# Reading the interface between a minibinder and CcoH

The surface this binder covers is a patch of β-strands, neighbouring loops and a short helical stretch on CcoH, a cytochrome cbb3 oxidase maturation protein from Flavobacteriaceae. It mixes nonpolar side chains with hydroxyl groups, accessible backbone and charged residues. The binder is a helical protein of 65 residues.

Target sequence: MVMVVTMLADKGFDHDMVTTEYYKKELLFQQEIDAEQNAKNLGEIKGMKTTTGWAIEFPESIKETEFKGTVSLYRPSDKQLDFDLPIVLSGKYLLIPDNRLTDGRWDILITGTVDGQPFKYKESIIY

Starting binder: SDEEEERELEIAIAASKSAIANVKIEIKEVKAKGGDKDREKELKEELKTLKKMLKELEKELKALQ

The predicted pose of the binder on its target:
Amino acid sequence: MVMVVTMLADKGFDHDMVTTEYYKKELLFQQEIDAEQNAKNLGEIKGMKTTTGWAIEFPESIKETEFKGTVSLYRPSDKQLDFDLPIVLSGKYLLIPDNRLTDGRWDILITGTVDGQPFKYKESIIY
Amino acid sequence: SDEEEERELEIAIAASKSAIANVKIEIKEVKAKGGDKDREKELKEELKTLKKMLKELEKELKALQ
């Protein structure tokens, strides 16, 4: 891991606070990269439209009992429609019900852990 | 093909069971927080719709087999 330290202009601001926020931002970014890589290592996650909504198929390597987390749905055009669902799989599938989705763009974020390891998956769709 | 239609129904059925379980959890959470009767009503109606759709999907799958 490479830590990036930036030099800041001397304007009388609390230099340590600004440096701390930058370092924190870098750590969160690195955690996201690791979580996304772990998801890729576990296998392919596939989304598909069904008659009942948007189904997400999880790879066989992910055991339902080892997976804990949340599915977040973001509607860029209307954030009041944003919602979360717990991850509860049935036969390796998760459904986002049709009645929760308006036509257009949705950003889907799946976060959590598989057997204690961080997991992150992102998908943008046009529903 | 009949094989492709059967597979699509099996996926929709499994996915619908996931949605039913999720909505049940959401209802429990809303009840635990209290005070949002409109949200609870919406979730209960969604649960009813999902259960009806699941039964229709299972009937359709049986007709193919």
């Amino acid at each position: 891991m490479v830590m990036v330290v930036t030099m800041l202009a001397d304007k009388g601001f609390d230099h340590d606070m600004v440096t701390t926020e930058y370092y924190k931002k870098e750590l969160l970014f690195q955690q996201e990269i690791d979580a996304e890589q772990n998801a890729k290592n576990l296998g392919e996650i596939k989304g598909m439209k069904t008659t009942t909504g948007w189904a997400i198929e999880f790879p066989e390597s992910i055991k339902e009992t080892e997976f804990k987390g949340t599915v977040s749905l973001y509607r860029p055009s209307d954030k009041q429609l944003d919602f979360d669902l717990p991850i509860v799989l049935s036969g390796k599938y998760l459904l986002i019900p049709d009645n929760r989705l308006t036509d257009g763009r949705w950003d889907i974020l799946i976060t959590g852990t598989v057997d204690g390891q961080p997991f992150k998956y992102k998908e943008s769709i046009i529903y | 093909s009949d094989e492709e239609e059967e597979r699509e129904l099996e996926i929709a059925i499994a996915a619908s069971k996931s949605a039913i379980a999720n909505v049940k959890i959401e209802i429990k959470e809303v009840k635990a927080k209290g005070g949002d009767k409109d949200r609870e009503k919406e979730l209960k109606e969604e649960l009813k719709t999902l259960k009806k759709m699941l039964k229709e999907l299972e009937k359709e799958l049986k007709a193919l087999q």

Nothing here has been tested at the bench: the structures and all effects on binding are computed predictions.

At the start, the binder's first helix runs across the target's Met48, Tyr93, Leu95, Val88 and Pro86, while its second helix reaches the target's Thr52, Asn99 and Arg100. Each mutant is built on and compared with the template, meaning the best design up to that point.

## 1. A12E

The A12E mutant is predicted to be about as good a binder as the template. Ala12, in the binder's first helix, only grazes the target's Thr50, Thr51 and Thr52. Glutamate reaches far enough to rest against Thr50 and Thr51 and to hydrogen-bond with Thr51, including its backbone. Meanwhile the binder's Ser16 loses its hydrogen bond to Thr52, so the gain and loss may cancel. Ala12 stays.

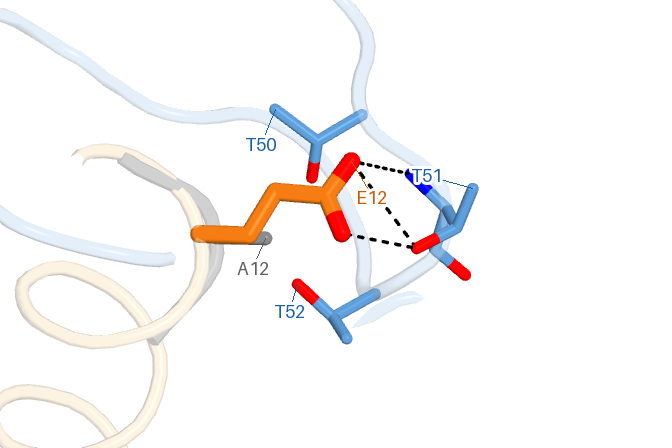
A12E beside the target's Thr50, Thr51 and Thr52, with the old side chain in gray, the new one in orange and target residues in blue. These views use one predicted model apiece and draw its polar contacts as dashes; the text follows the consensus of the predictions, so the two can differ.

## 2. A12K

Predicted binding by the A12K mutant trails far behind that of the template. No reliable bound structure emerges, so there are no new contacts to inspect. Length alone is an unlikely cause, since glutamate fits here. The target's threonine patch may accommodate a hydrogen-bond acceptor more readily than a long, positively charged donor. The mutation is dropped.

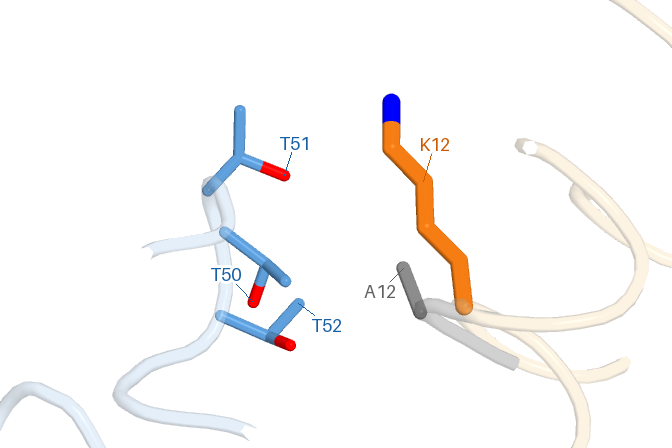
A12K with the target's Thr50, Thr51 and Thr52.

## 3. L57I

With L57I, interaction with the target is expected to be essentially unaffected. Leu57, in the binder's second helix, brushes the target's Thr51 and Thr52, and isoleucine brushes only Thr52. Moving the branch point of a hydrophobic side chain probably matters little this far toward the rim. The template keeps leucine.

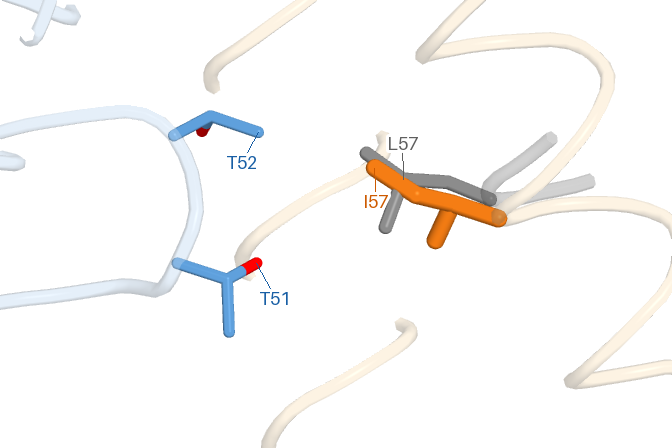
L57I next to the target's Thr51 and Thr52.

## 4. E46N

The E46N mutant should bind the target far less avidly than the template, according to the model. Glu46, in the binder's second helix, lies against the target's Asn99, hydrogen-bonds to it and forms a salt bridge with the target's Arg100. With asparagine, the binder cannot be placed with confidence. The side chain is both shorter and neutral, so either lost reach or lost charge could be responsible. Glu46 is retained.

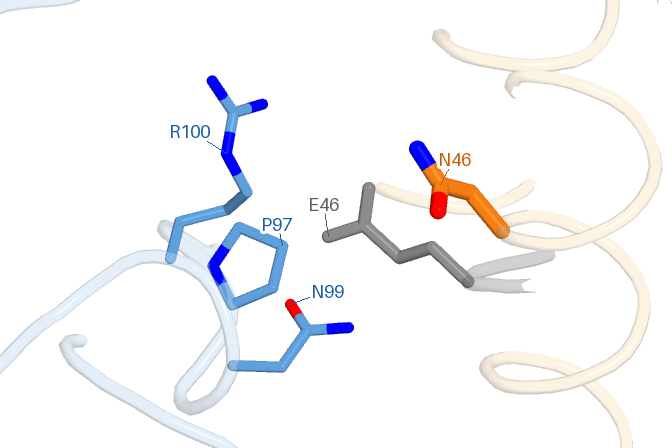
E46N with the target's Pro97, Asn99 and Arg100.

## 5. N22I

N22I likely favors complex formation by a wide margin. Asn22, in the binder's first helix, sits against the target's Pro86 and Val88 and hydrogen-bonds to the Pro86 backbone. Isoleucine gives up that bond, keeps both neighbours and adds the target's Leu85.

These surroundings are mostly hydrocarbon. An amide has to shed water to enter them, and a hydrogen bond may not repay that cost, whereas isoleucine benefits from being buried. This mutant becomes the template.

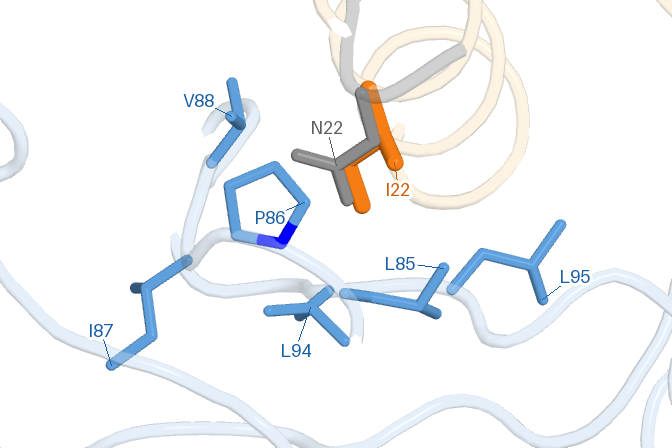
N22I among the target's Leu85, Pro86, Val88 and Leu94.

## 6. E46Q

The E46Q mutant is predicted to be a much worse binder than the new template, and it yields no trustworthy complex. Glutamine has nearly the size and shape of glutamate and could in principle still hydrogen-bond to the target's Asn99, but it cannot form a salt bridge with Arg100. That points to charge as a requirement, beyond simple reach. The template is unchanged.

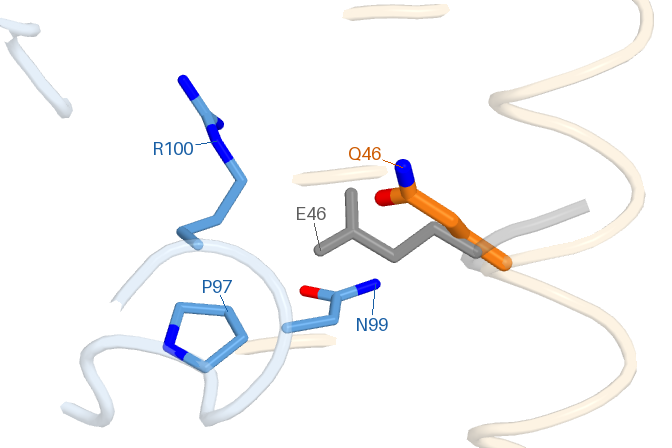
E46Q facing the target's Pro97, Asn99 and Arg100.

## 7. E46P

Computed binding by the E46P mutant falls far short of the template's. Again the model finds no convincing arrangement. Proline removes the carboxylate that engages the target's Asn99 and Arg100, and its lack of a backbone NH can also disrupt a helix. Helix damage need not be the main cause, since glutamine fares badly too. Proline is not kept.

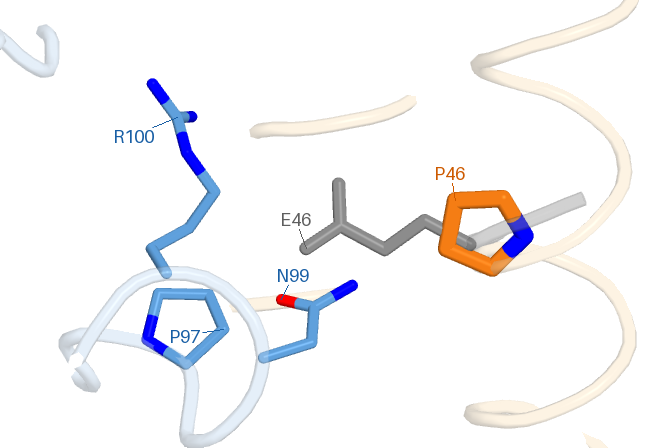
E46P with the target's Pro97, Asn99 and Arg100.

## 8. E46G

With E46G, interaction with the target is expected to be strongly disfavoured. The bound structure is too uncertain to interpret. Glycine has no side chain to collide with anything, which suggests that the trouble at this position is the loss of glutamate's interactions with the target's Asn99 and Arg100. Added helix flexibility may contribute. Glu46 remains.

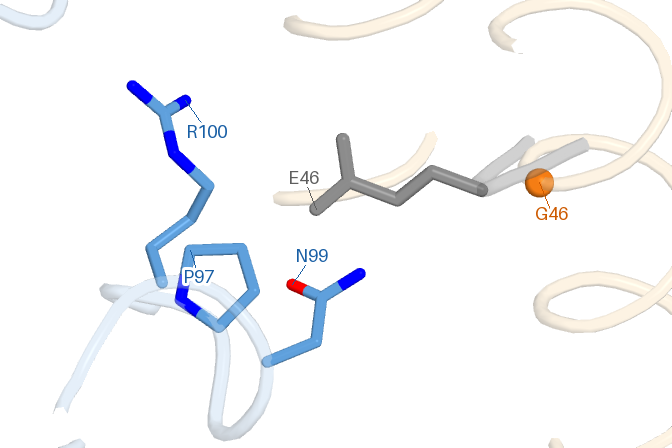
E46G near the target's Pro97, Asn99 and Arg100.

## 9. I25V and K59A

The I25V/K59A mutant should bind the target more avidly than the template in the model. In the current template, the binder's Ile25 makes only glancing contact with the target's Pro86 and Val88, while the smaller valine settles against Pro86. Elsewhere, the binder's Ile22 gains the target's Leu94, and its Glu26 comes to rest on Pro86. Position 59, in the second helix, has no persistent target contact as lysine or alanine.

A shorter side chain may let the first helix sit closer, and alanine may help stabilize the second. Because the mutations arrive together, neither can take the credit alone. Both enter the template.

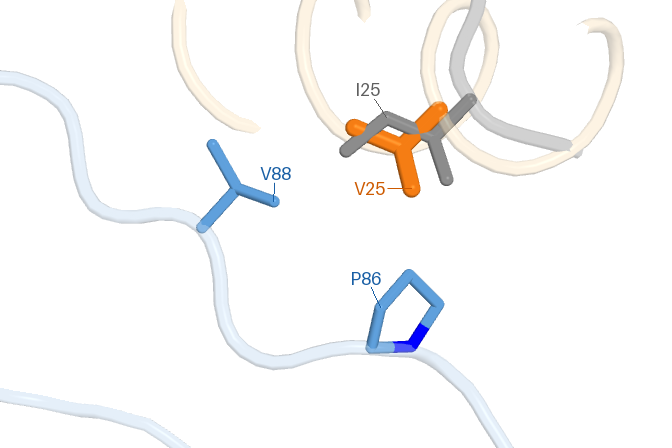
I25V beside the target's Pro86 and Val88.

## 10. E46Q

E46Q, made on the updated template, likely disfavors complex formation strongly. This time there is a structure to read. Gln46 keeps no lasting contact with the target, so the hydrogen bond to Asn99 disappears along with the salt bridge to Arg100. The binder's Glu26 also loses its own salt bridge to Arg100, and its Ile22 loses the target's Leu94. Glu46 therefore seems to help position more of the interface than its immediate surroundings, and it stays.

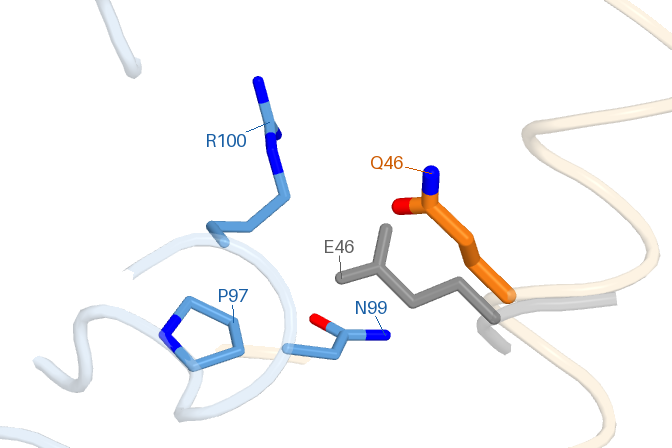
E46Q with the target's Pro97, Asn99 and Arg100.

## 11. S18E and A21L

The S18E/A21L mutant is predicted to be a far worse binder than the template, with no dependable model of the complex. The binder's Ser18 hydrogen-bonds to the backbone of the target's Val88 and Leu95 and lies against Leu94. Ala21, a helical turn away, touches Val88.

Both replacements add bulk where the first helix runs close to the target, and glutamate also puts a charge in place of a small hydroxyl. Either could spoil the fit, and their effects cannot be separated. Neither is kept.

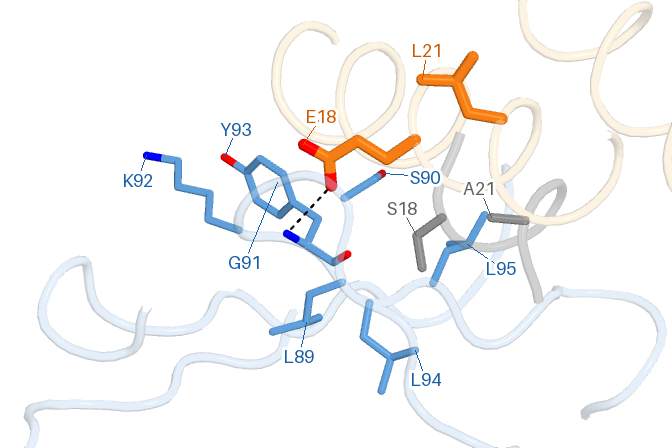
S18E and A21L with the target's stretch from Leu89 to Leu95.

## 12. A19G

Predicted binding by the A19G mutant surpasses that of the template. The binder's Ala19 presses against the target's Leu95, and glycine leaves only a faint contact there. The gains are elsewhere: the binder's Ser18 now meets the target's Ser90, and its Glu46 nestles against Pro97 and Arg100.

Glycine usually costs helix stability, but removing the methyl group may let the binder seat more closely. A mutation can evidently help through its neighbours while weakening its own contact. This mutant becomes the template.

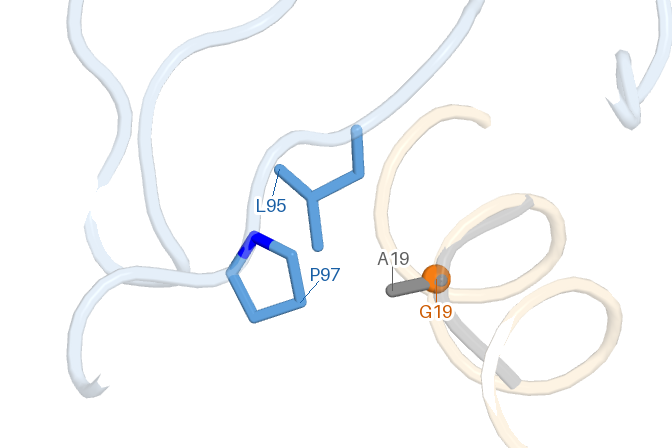
A19G near the target's Leu95 and Pro97.

## 13. E46W

With E46W, interaction with the target is expected to be disfavoured. Tryptophan still lies against the target's Pro97 and Asn99, but the hydrogen bond to Asn99 and all contact with Arg100 are gone. The binder also loses the Glu26 salt bridge to Arg100, Ser18's contact with Ser90 and Ile22's contact with Leu94.

The setback is smaller than with the earlier substitutions here, perhaps because the broad indole ring recovers some packing. It still does not make up for the carboxylate, and Glu46 is retained.

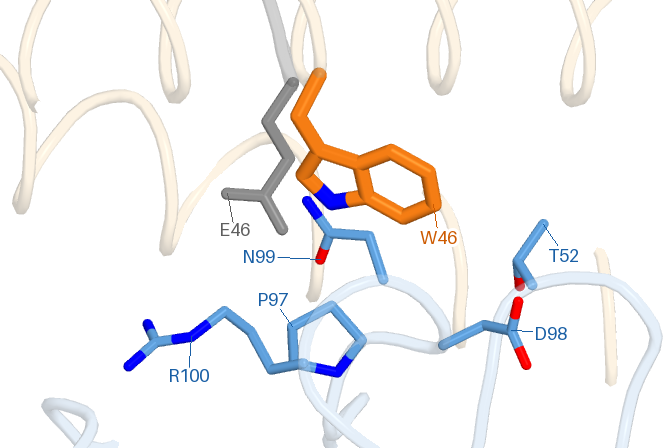
E46W with the target's Thr52, Pro97, Asp98, Asn99 and Arg100.

## 14. R39F

The R39F mutant should bind the target much as the template does, going by the model. Arg39, in the binder's second helix, places a positive charge near the target's Arg100. Phenylalanine removes that apparent conflict but makes no sustained contact of its own. The repulsion may be weak to begin with, given the binder's Glu26 and Glu46 around the same target arginine. Arg39 stays.

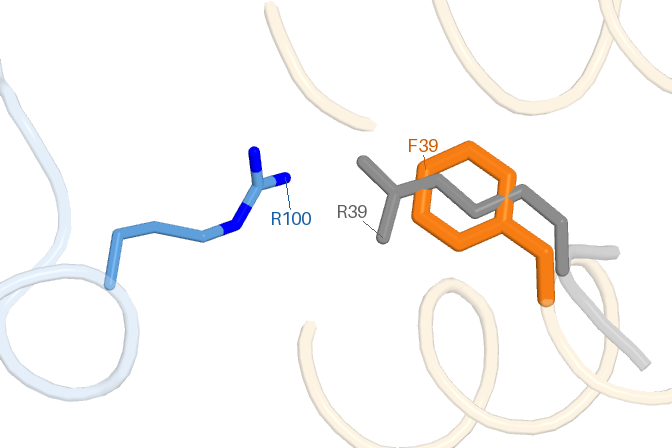
R39F near the target's Arg100.

## 15. K17D

K17D likely leaves complex formation about unchanged. Lysine and aspartate at this position in the binder's first helix both just skim the target's Ser90. The binder's Ala12 picks up a contact with the target's Thr50, without an evident benefit. Tolerance of a charge reversal suggests that position 17 faces mostly solvent. The template keeps lysine.

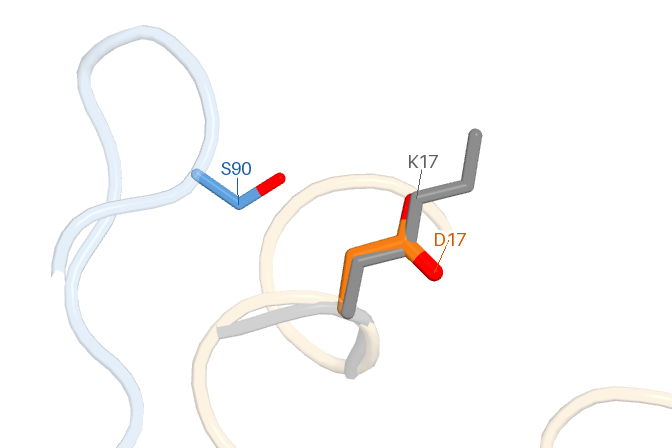
K17D beside the target's Ser90.

## 16. K17R and S18D

The K17R/S18D mutant is predicted to be a much worse binder than the template, and its placement on the target is unresolved. The binder's Lys17 is marginal to the interface, whereas Ser18 is tucked against the target's Leu89, Ser90 and Leu94 and hydrogen-bonded to the backbone of Val88 and Leu95.

Aspartate would bring a charge into this tight site and could not donate a hydrogen bond as serine does. That makes S18D the likelier culprit, in line with the earlier mutant containing S18E, although position 18 is never changed alone. Both mutations are dropped.

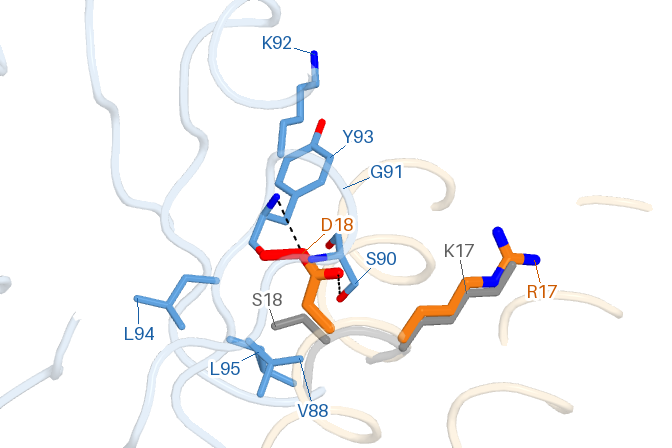
S18D and K17R with the target's Val88, Ser90, Tyr93, Leu94 and Leu95.

## 17. E46F

Computed binding by the E46F mutant lags far behind that of the template. Phenylalanine touches only the target's Asn99, giving up the hydrogen bond there, the salt bridge to Arg100 and the contact with Pro97. Tryptophan keeps Pro97, which may explain its milder penalty. As with every other replacement here, the missing negative charge is the likely problem. Glu46 stays.

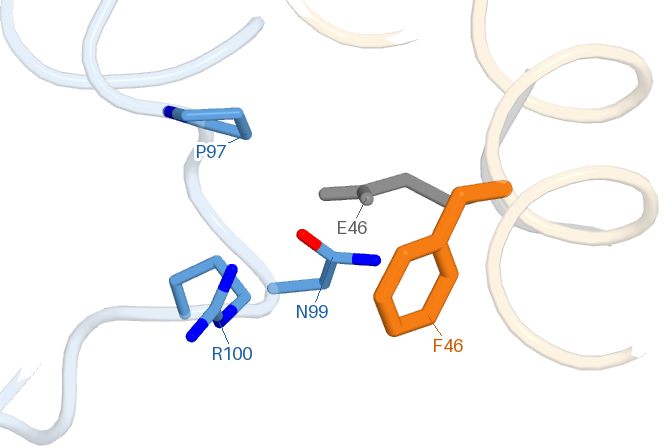
E46F with the target's Pro97, Asn99 and Arg100.

## What this surface asks of a binder

The best design is mutant 12, which carries A19G, N22I, I25V and K59A. It is predicted to bind far better than the starting design, and its interface is modelled with confidence.

Final binder: SDEEEERELEIAIAASKSGIAIVKVEIKEVKAKGGDKDREKELKEELKTLKKMLKELEAELKALQ

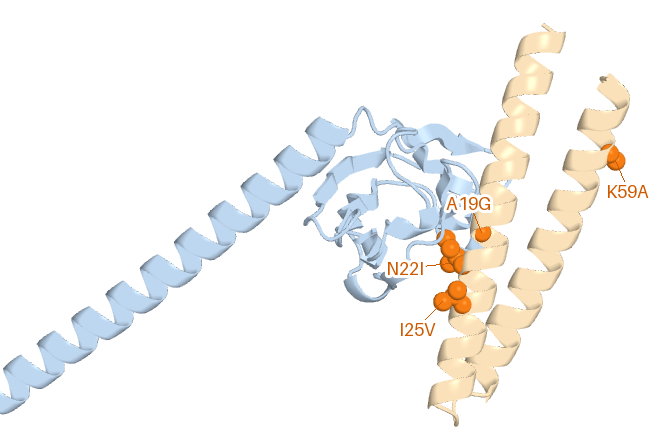
The whole final complex, with the target in pale blue, the binder in pale orange and side chains that differ from the start as orange spheres.

The predictions favor a branched hydrophobic residue at binder position 22, where isoleucine meets the target's Leu85, Pro86, Val88 and Leu94. Around it, they favor small side chains that appear to let the first helix lie close: Gly19 by the target's Leu95, Ala21 on Val88 and Val25 on Pro86, although the evidence at 21 and 25 comes only from double mutants. The binder's Ile11, Ala14 and Ala15 extend this nonpolar face over the target's Met48, Tyr93 and Leu95, and its Ser16 and Met53 meet Thr52, but none of these is varied.

On the polar side, the predictions favor glutamate at binder position 46, hydrogen-bonded to the target's Asn99 and sharing Arg100 with the binder's Glu26. They also support keeping a small hydroxyl at position 18 to engage the target's backbone.

The changes to avoid, on this computed evidence, are neutral replacements for Glu46, lysine at position 12 and, less certainly, acidic residues at position 18. Binder positions 17, 39 and 57 accept the single substitutions tried with little predicted effect.